Q: The target is an isochorismate hydrolase from Umezawaea: MIIPVLSARSVLILVDLQQWIVDKPLEPIPGPAVVEASVRLREAFDAEAAPVVIARYVRADGSDGGVAAPANRIVDALEPGRGEHVVTRSGVDAFSGTRLVSDLRDLGAKVLVIAGIATEHGVAATAGTALQLGYEVLVVSDATTGTTAEEHAAALRRLADAGAKVVTVGELLDR
The starting design is a 77-residue minibinder: PSRSELLARAKRRIREAAAAGRVVDYRFGYDLLKREYPDLPPKEAFDIVDLAIFAFALEGGKPMEVDKELEAEVRRQ

Structure prediction before any mutation:
Amino acid sequence: MIIPVLSARSVLILVDLQQWIVDKPLEPIPGPAVVEASVRLREAFDAEAAPVVIARYVRADGSDGGVAAPANRIVDALEPGRGEHVVTRSGVDAFSGTRLVSDLRDLGAKVLVIAGIATEHGVAATAGTALQLGYEVLVVSDATTGTTAEEHAAALRRLADAGAKVVTVGELLDR
Amino acid sequence: PSRSELLARAKRRIREAAAAGRVVDYRFGYDLLKREYPDLPPKEAFDIVDLAIFAFALEGGKPMEVDKELEAEVRRQ
Repeated sequence: MIIPVLSARSVLILVDLQQWIVDKPLEPIPGPAVVEASVRLREAFDAEAAPVVIARYVRADGSDGGVAAPANRIVDALEPGRGEHVVTRSGVDAFSGTRLVSDLRDLGAKVLVIAGIATEHGVAATAGTALQLGYEVLVVSDATTGTTAEEHAAALRRLADAGAKVVTVGELLDR
Repeated sequence: PSRSELLARAKRRIREAAAAGRVVDYRFGYDLLKREYPDLPPKEAFDIVDLAIFAFALEGGKPMEVDKELEAEVRRQ
């Protein structure tokens, strides 16, 4: 299925692709595979002049060393470019306590394409909130991974039941 | 036991210990799993603890750096 979602009203949200998270023994695919898929997605969005948001998790109390800690850095392959939107979150999703709602409004966003780690945590929570806010939501199943293959699959099923569209990178980018 | 079963058990034990005010780190989780599952290969036990601590941190628990000393110890076994 080819989905004509890549337009200026489509926004890619890459959730928590930070060094310490990418390095976990994740399933069904390893963190580096999610990074590789996310690079492909970002390149495609950039080619269409569609915005990309880079979300990262840090603790509100600073106990993890915050944005300056090497473990919390966005992986090199996805380092935010000049002018890309960076969202630093400490809450359950990328919206809580951030400017993401106002950023998406300013961008005229209608469709959110969500990828990253972990499927059943930050990805699912962000996708769920996006649905509640009235966005069309696509979750890229081969550009997210979780703690187990079972938790990953269950999270995708719950998101689909809630109205998200679960797609692959190939389905999204095949023209 | 499956990875999912081991992970669920480890996550529950870590949450219980944290709620009781006990120190929860990689060594605590590893020793707990090896005590309960003596035949669990050390590397598998370590990976499960790593994932359980990861999930704990994402749920609001204290984040922890990977215990590199324990990881190296486990790999030598």
How does it sit on the target?

A: Mostly through its third helix. Phe54 nestles among the target's Trp20, Ile21, Lys24, Ala118 and Thr147, Asp47 and Leu51 rest on target Pro25, and Asp50 forms a salt bridge with target Lys24. From the first helix, Arg3 pairs with target Glu27, while the loop after the third helix reaches target Arg59. All structures and binding outcomes here are computed, not measured in a lab.

Q: In round one, what does Gly60→Ile do to binding?

A: It is predicted to impair binding severely. Gly60 lies in that loop and only grazes target Arg59, yet with isoleucine the binder has no reliable placement. The loop may need glycine's backbone freedom, or lack room for a branched side chain. The starting design remains the parent, the best so far, on which the next mutations are made.

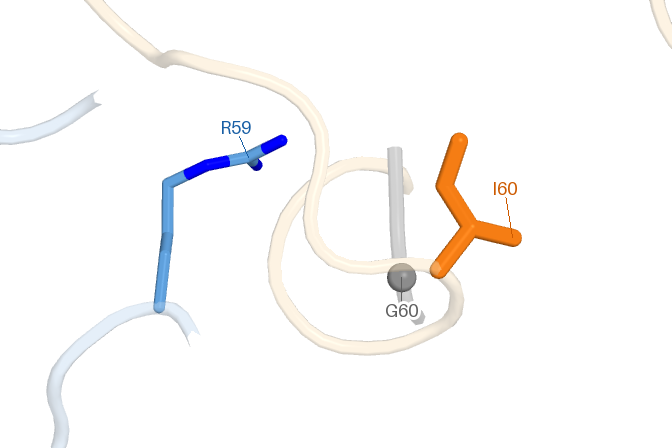
Gly60→Ile beside target Arg59, with the old side chain gray, the new one orange and target residues blue. Throughout, dashed lines are the polar contacts of just the one model drawn; the text counts only contacts that most of the models share.

Q: Briefly, Tyr26→Trp/Leu51→Tyr/Glu59→Thr and binding?

A: Far weaker in the prediction, so the parent stays. Binder Tyr26, in the second helix, brushes target Lys24, Leu51 lies against target Pro25 and Thr147, and Glu59 against target His121. The variant's position is too uncertain to trace new contacts. Tyrosine could crowd the leucine's spot, but any of the three mutations may be responsible.

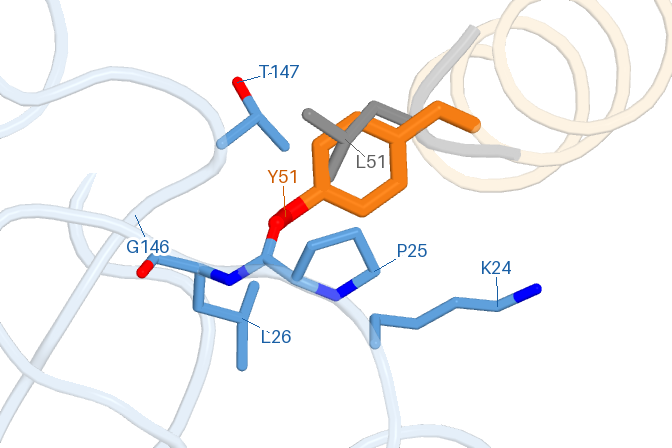
Leu51→Tyr with target Lys24, Pro25, Leu26 and Thr147.

Q: Can Ser4→Gln/Asp50→Ala/Leu51→Ile out-bind the parent?

A: No, it is predicted to fall short, and is dropped. Gln4 loses serine's hydrogen bond to target Glu150, Ala50 cannot keep the salt bridge to target Lys24, and Ile51 shifts to target Thr148. Binder Arg3 also loses its hydrogen bonds to the target backbone. New contacts, including a salt bridge from binder Lys11 to target Glu151, apparently do not compensate.

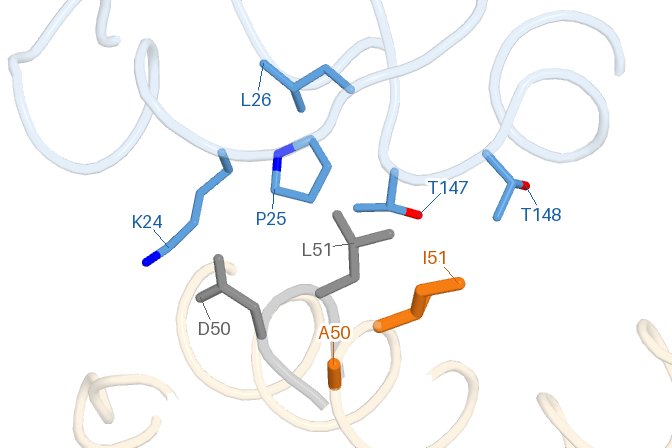
Asp50→Ala/Leu51→Ile with target Lys24, Pro25, Thr147 and Thr148.

Q: How does Ser4→Thr/Phe54→Leu compare with the parent?

A: It is expected to outperform it, and becomes the new parent. Thr4 keeps a hydroxyl bonded to target Glu150, packs against that residue and adds a hydrogen bond to target Thr148. Leu54 holds on to target Trp20, Ile21 and Lys24 while giving up Ala118 and Thr147. The smaller side chain may let the helix settle, since binder Asp50 now touches target Pro25 and the backbone of binder Ala57 bonds to target Tyr57. Neither mutation can be credited alone.

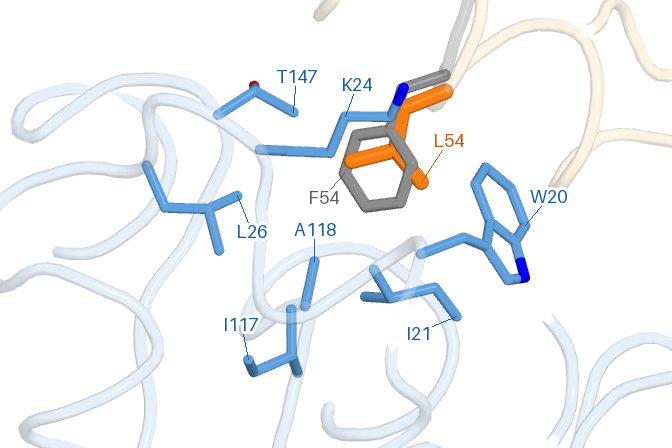
Phe54→Leu among target Trp20, Ile21, Lys24, Ala118 and Thr147.

Q: Does Asp47→Phe bind less well than this new parent?

A: Yes, far less well by prediction, and it is not kept. Asp47 touches only target Pro25, and although aromatic rings often stack well on proline, phenylalanine leaves no dependable binding arrangement. That modest contact does not explain so large a loss.

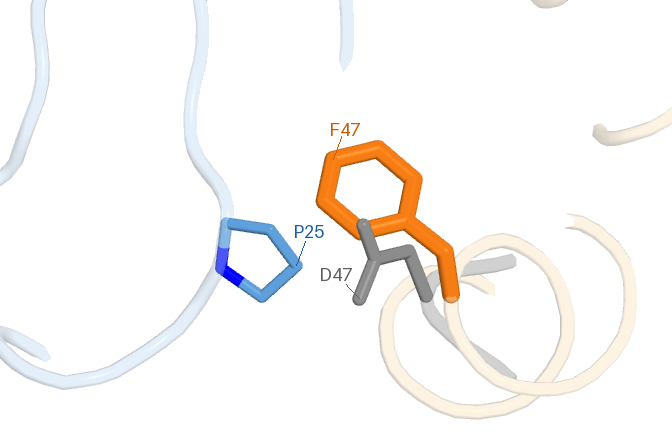
Asp47→Phe next to target Pro25.

Q: After Arg3→Met/Asp47→His/Ala57→Thr, is binding more or less avid?

A: Much less avid, as modelled, so the parent stands. Methionine cannot reproduce Arg3's salt bridge to target Glu27 or its side-chain hydrogen bonds to the backbone of target Pro25 and Thr147. That is a plausible cause, but the residues facing target Pro25 and Tyr57 change too, and no clear complex emerges.

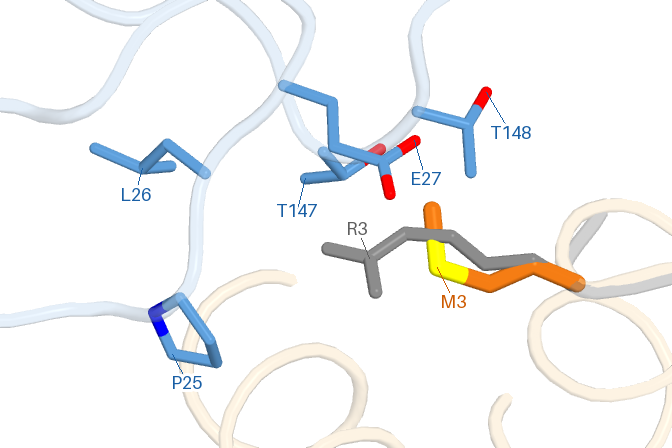
Arg3→Met laid onto the parent's pose, near target Pro25, Glu27 and Thr147.

Q: What does Arg3→Tyr/Leu54→Glu/Lys62→Gln do to binding?

A: It sharply impairs predicted binding and is discarded, with no settled position on the target. Arg3's charge is removed again, and glutamate puts a charge where Leu54 meets the target's hydrophobic Trp20 and Ile21. Either seems more likely to matter than the change at loop residue Lys62, which only skims target Arg59.

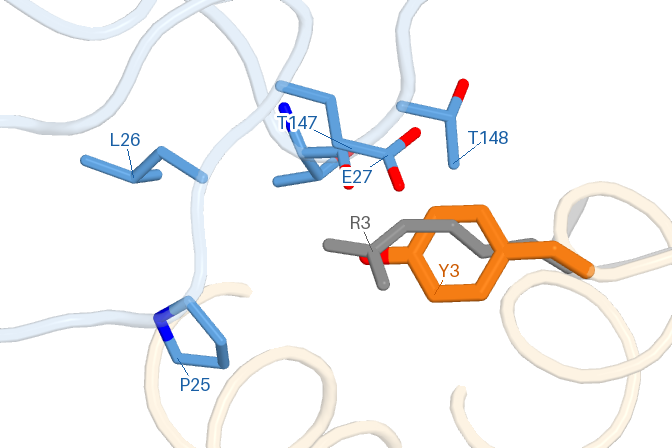
Arg3→Tyr laid onto the parent's pose, near target Pro25, Glu27 and Thr148.

Q: In short, how is binding with Thr4→Asn/Leu51→Tyr?

A: Computed to be far worse, leaving the parent in place. Thr4's hydroxyl, which bonds to target Thr148 and Glu150, is gone, and a bulky ring replaces the leucine against target Pro25 and Thr147. As in round two, a Tyr51 variant cannot be placed reliably, which suggests crowding without isolating it.

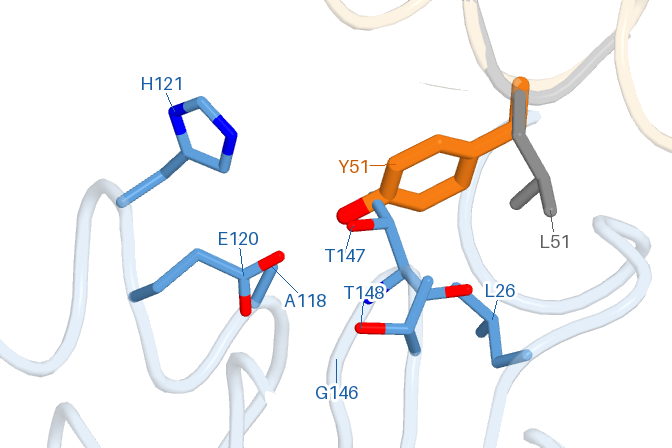
Leu51→Tyr laid onto the parent's pose, with target Leu26, Ala118, His121 and Thr147.

Q: Can Ala55→Val out-bind the parent?

A: Yes, the prediction says it can, and it is carried forward. Ala55, on the third helix, scarcely reaches target His121, whereas valine packs against it. Binder Leu58 and Glu59 lose their contacts with that histidine, so one snug hydrophobic contact seems to serve better than those it replaces.

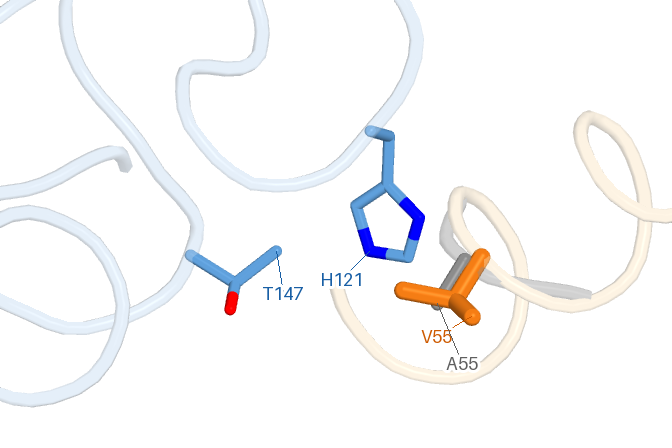
Ala55→Val with target His121 and Thr147.

Q: How does Leu6→Val/Ile53→Phe/Ala57→Gln fare against that parent?

A: It is predicted to do better, and takes over as parent. Gln57 keeps the backbone hydrogen bond to target Tyr57, and its longer side chain reaches target Trp20. Binder Pro63 gains contact with target Ser63, while binder Leu7 leaves target Thr147. Positions 6 and 53 have no lasting target contact before or after, but could act through the binder's fold, so glutamine cannot take sole credit.

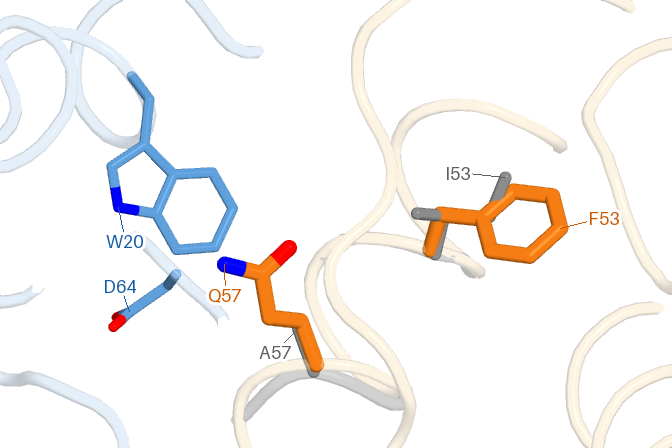
Ile53→Phe/Ala57→Gln with target Trp20 and Asp64.

Q: Does Gln57→Leu/Gly61→Asp bind less well than the parent?

A: Yes, less well as modelled, and it is set aside. Leu57 preserves glutamine's contacts and adds one with target Arg59. However, Gly61's backbone hydrogen bond to that arginine disappears, and Asp61 hardly meets it despite the opposite charge. Loop shape may count for more than charge here, though the two mutations are not separated.

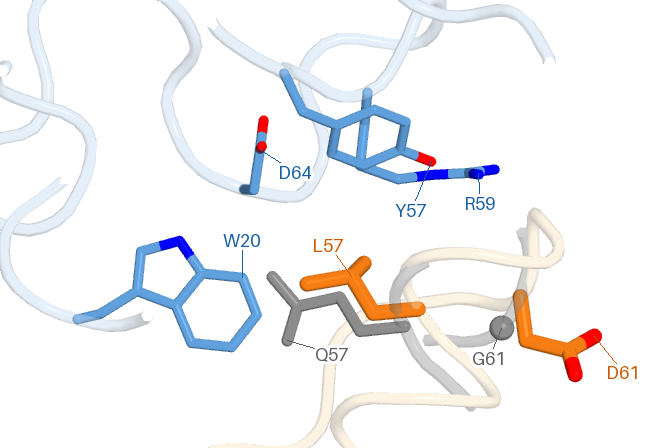
Gln57→Leu/Gly61→Asp with target Trp20, Tyr57, Arg59 and Asp64.

Q: After Asp47→Pro/Leu54→Val, does the binder hold on more or less avidly?

A: Far less avidly, the prediction suggests, with no trustworthy pose, so the parent is unchanged. Proline may disturb the third helix where Asp47 meets target Pro25, and valine may be too short to cover target Trp20, Ile21 and Lys24 as leucine does.

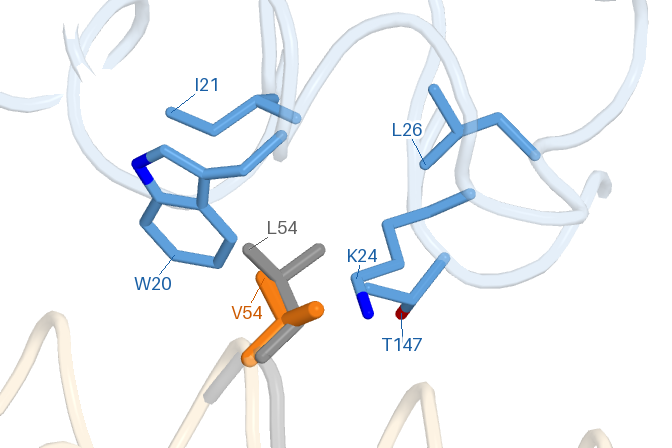
Leu54→Val among target Trp20, Ile21 and Lys24.

Q: What does Leu51→Met do to binding?

A: It impairs computed binding, so leucine stays. Methionine retains the contacts with target Pro25 and Thr147 and adds target Lys24 and Leu26, so the contacts alone do not explain the decline. Perhaps the flexible chain costs more to hold still, or fits less neatly.

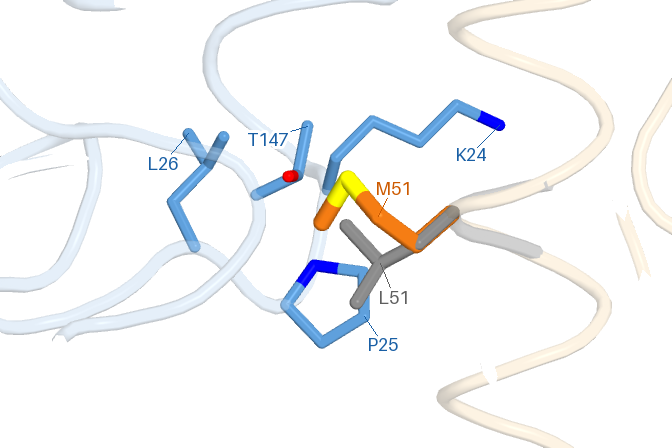
Leu51→Met with target Lys24, Pro25, Leu26 and Thr147.

Q: Briefly, Asp50→Leu/Leu51→Ala/Leu54→Lys and binding?

A: A large predicted loss, and the variant is dropped. The salt bridge to target Lys24 and the packing of both original leucines vanish, and the binder sits differently. Leu50 has no stable partner, Ala51 grazes target Gln132, and Lys54 hydrogen-bonds to target Thr129 and Gln132. The original trio probably helps fix the binder's orientation.

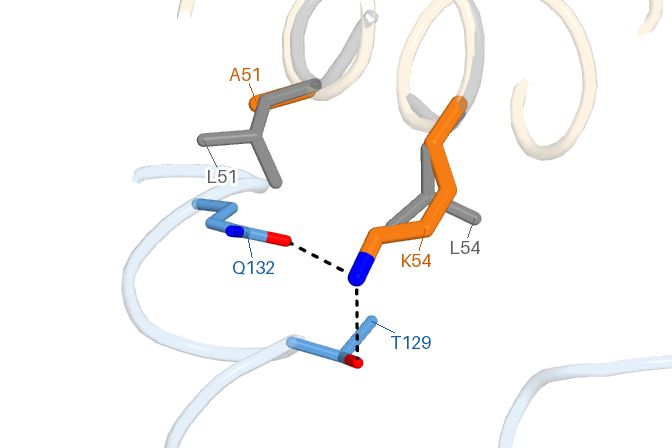
Leu51→Ala/Leu54→Lys near target Thr129 and Gln132, with the parent laid onto the new pose.

Q: Can Arg3→Phe/Leu51→Tyr/Gln57→Met out-bind the parent?

A: No, it is predicted to fall far short, and the parent is retained. Phenylalanine cannot make Arg3's polar bonds, tyrosine may again crowd target Pro25 and Thr147, and methionine replaces the glutamine on target Trp20. No convincing complex forms in the prediction, and each mutation's share is unknown.

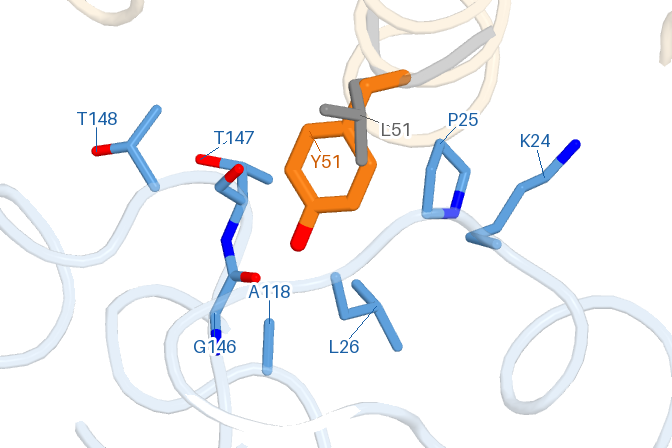
Leu51→Tyr laid onto the parent's pose, near target Pro25, Leu26, Ala118 and Thr147.

Q: Which design is best overall?

A: The one from round ten, carrying Ser4→Thr/Leu6→Val/Ile53→Phe/Phe54→Leu/Ala55→Val/Ala57→Gln. It is predicted to bind far better than the start, with a confidently modelled interface.
Its sequence is: PSRTEVLARAKRRIREAAAAGRVVDYRFGYDLLKREYPDLPPKEAFDIVDLAFLVFQLEGGKPMEVDKELEAEVRRQ

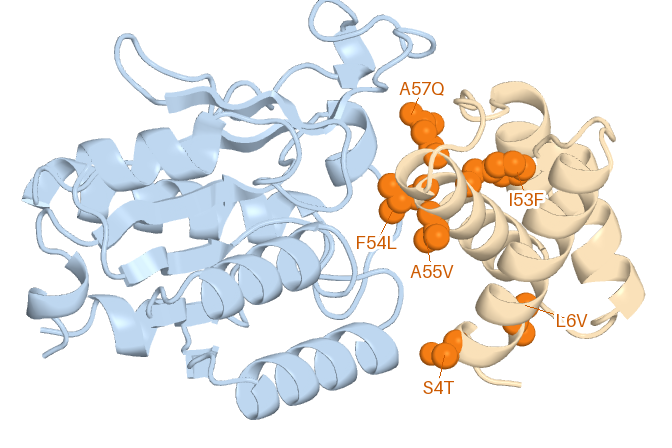
The whole final complex, target pale blue and binder pale orange, with side chains that differ from the start as orange spheres.

Q: What does this target want from a binder?

A: The predictions favor moderately sized hydrophobic side chains along the third helix: Leu51 on target Pro25 and Thr147, Leu54 on target Trp20, Ile21 and Lys24, and Val55 on target His121. Around them they favor polar anchors, with Arg3 at target Glu27, Thr4 at target Thr148 and Glu150, Asp50 at target Lys24, and Gln57 beside target Trp20 and Tyr57. In the loop they favor Gly60 and Gly61, whose backbones both bond to target Arg59 in the final design.

Single mutations argue against phenylalanine in place of Asp47, methionine at 51 and isoleucine at 60. Less certainly, because those changes come in combinations, the predictions also disfavor removing the charge of Arg3 or Asp50, putting tyrosine at 51, or making position 54 charged or shorter than leucine.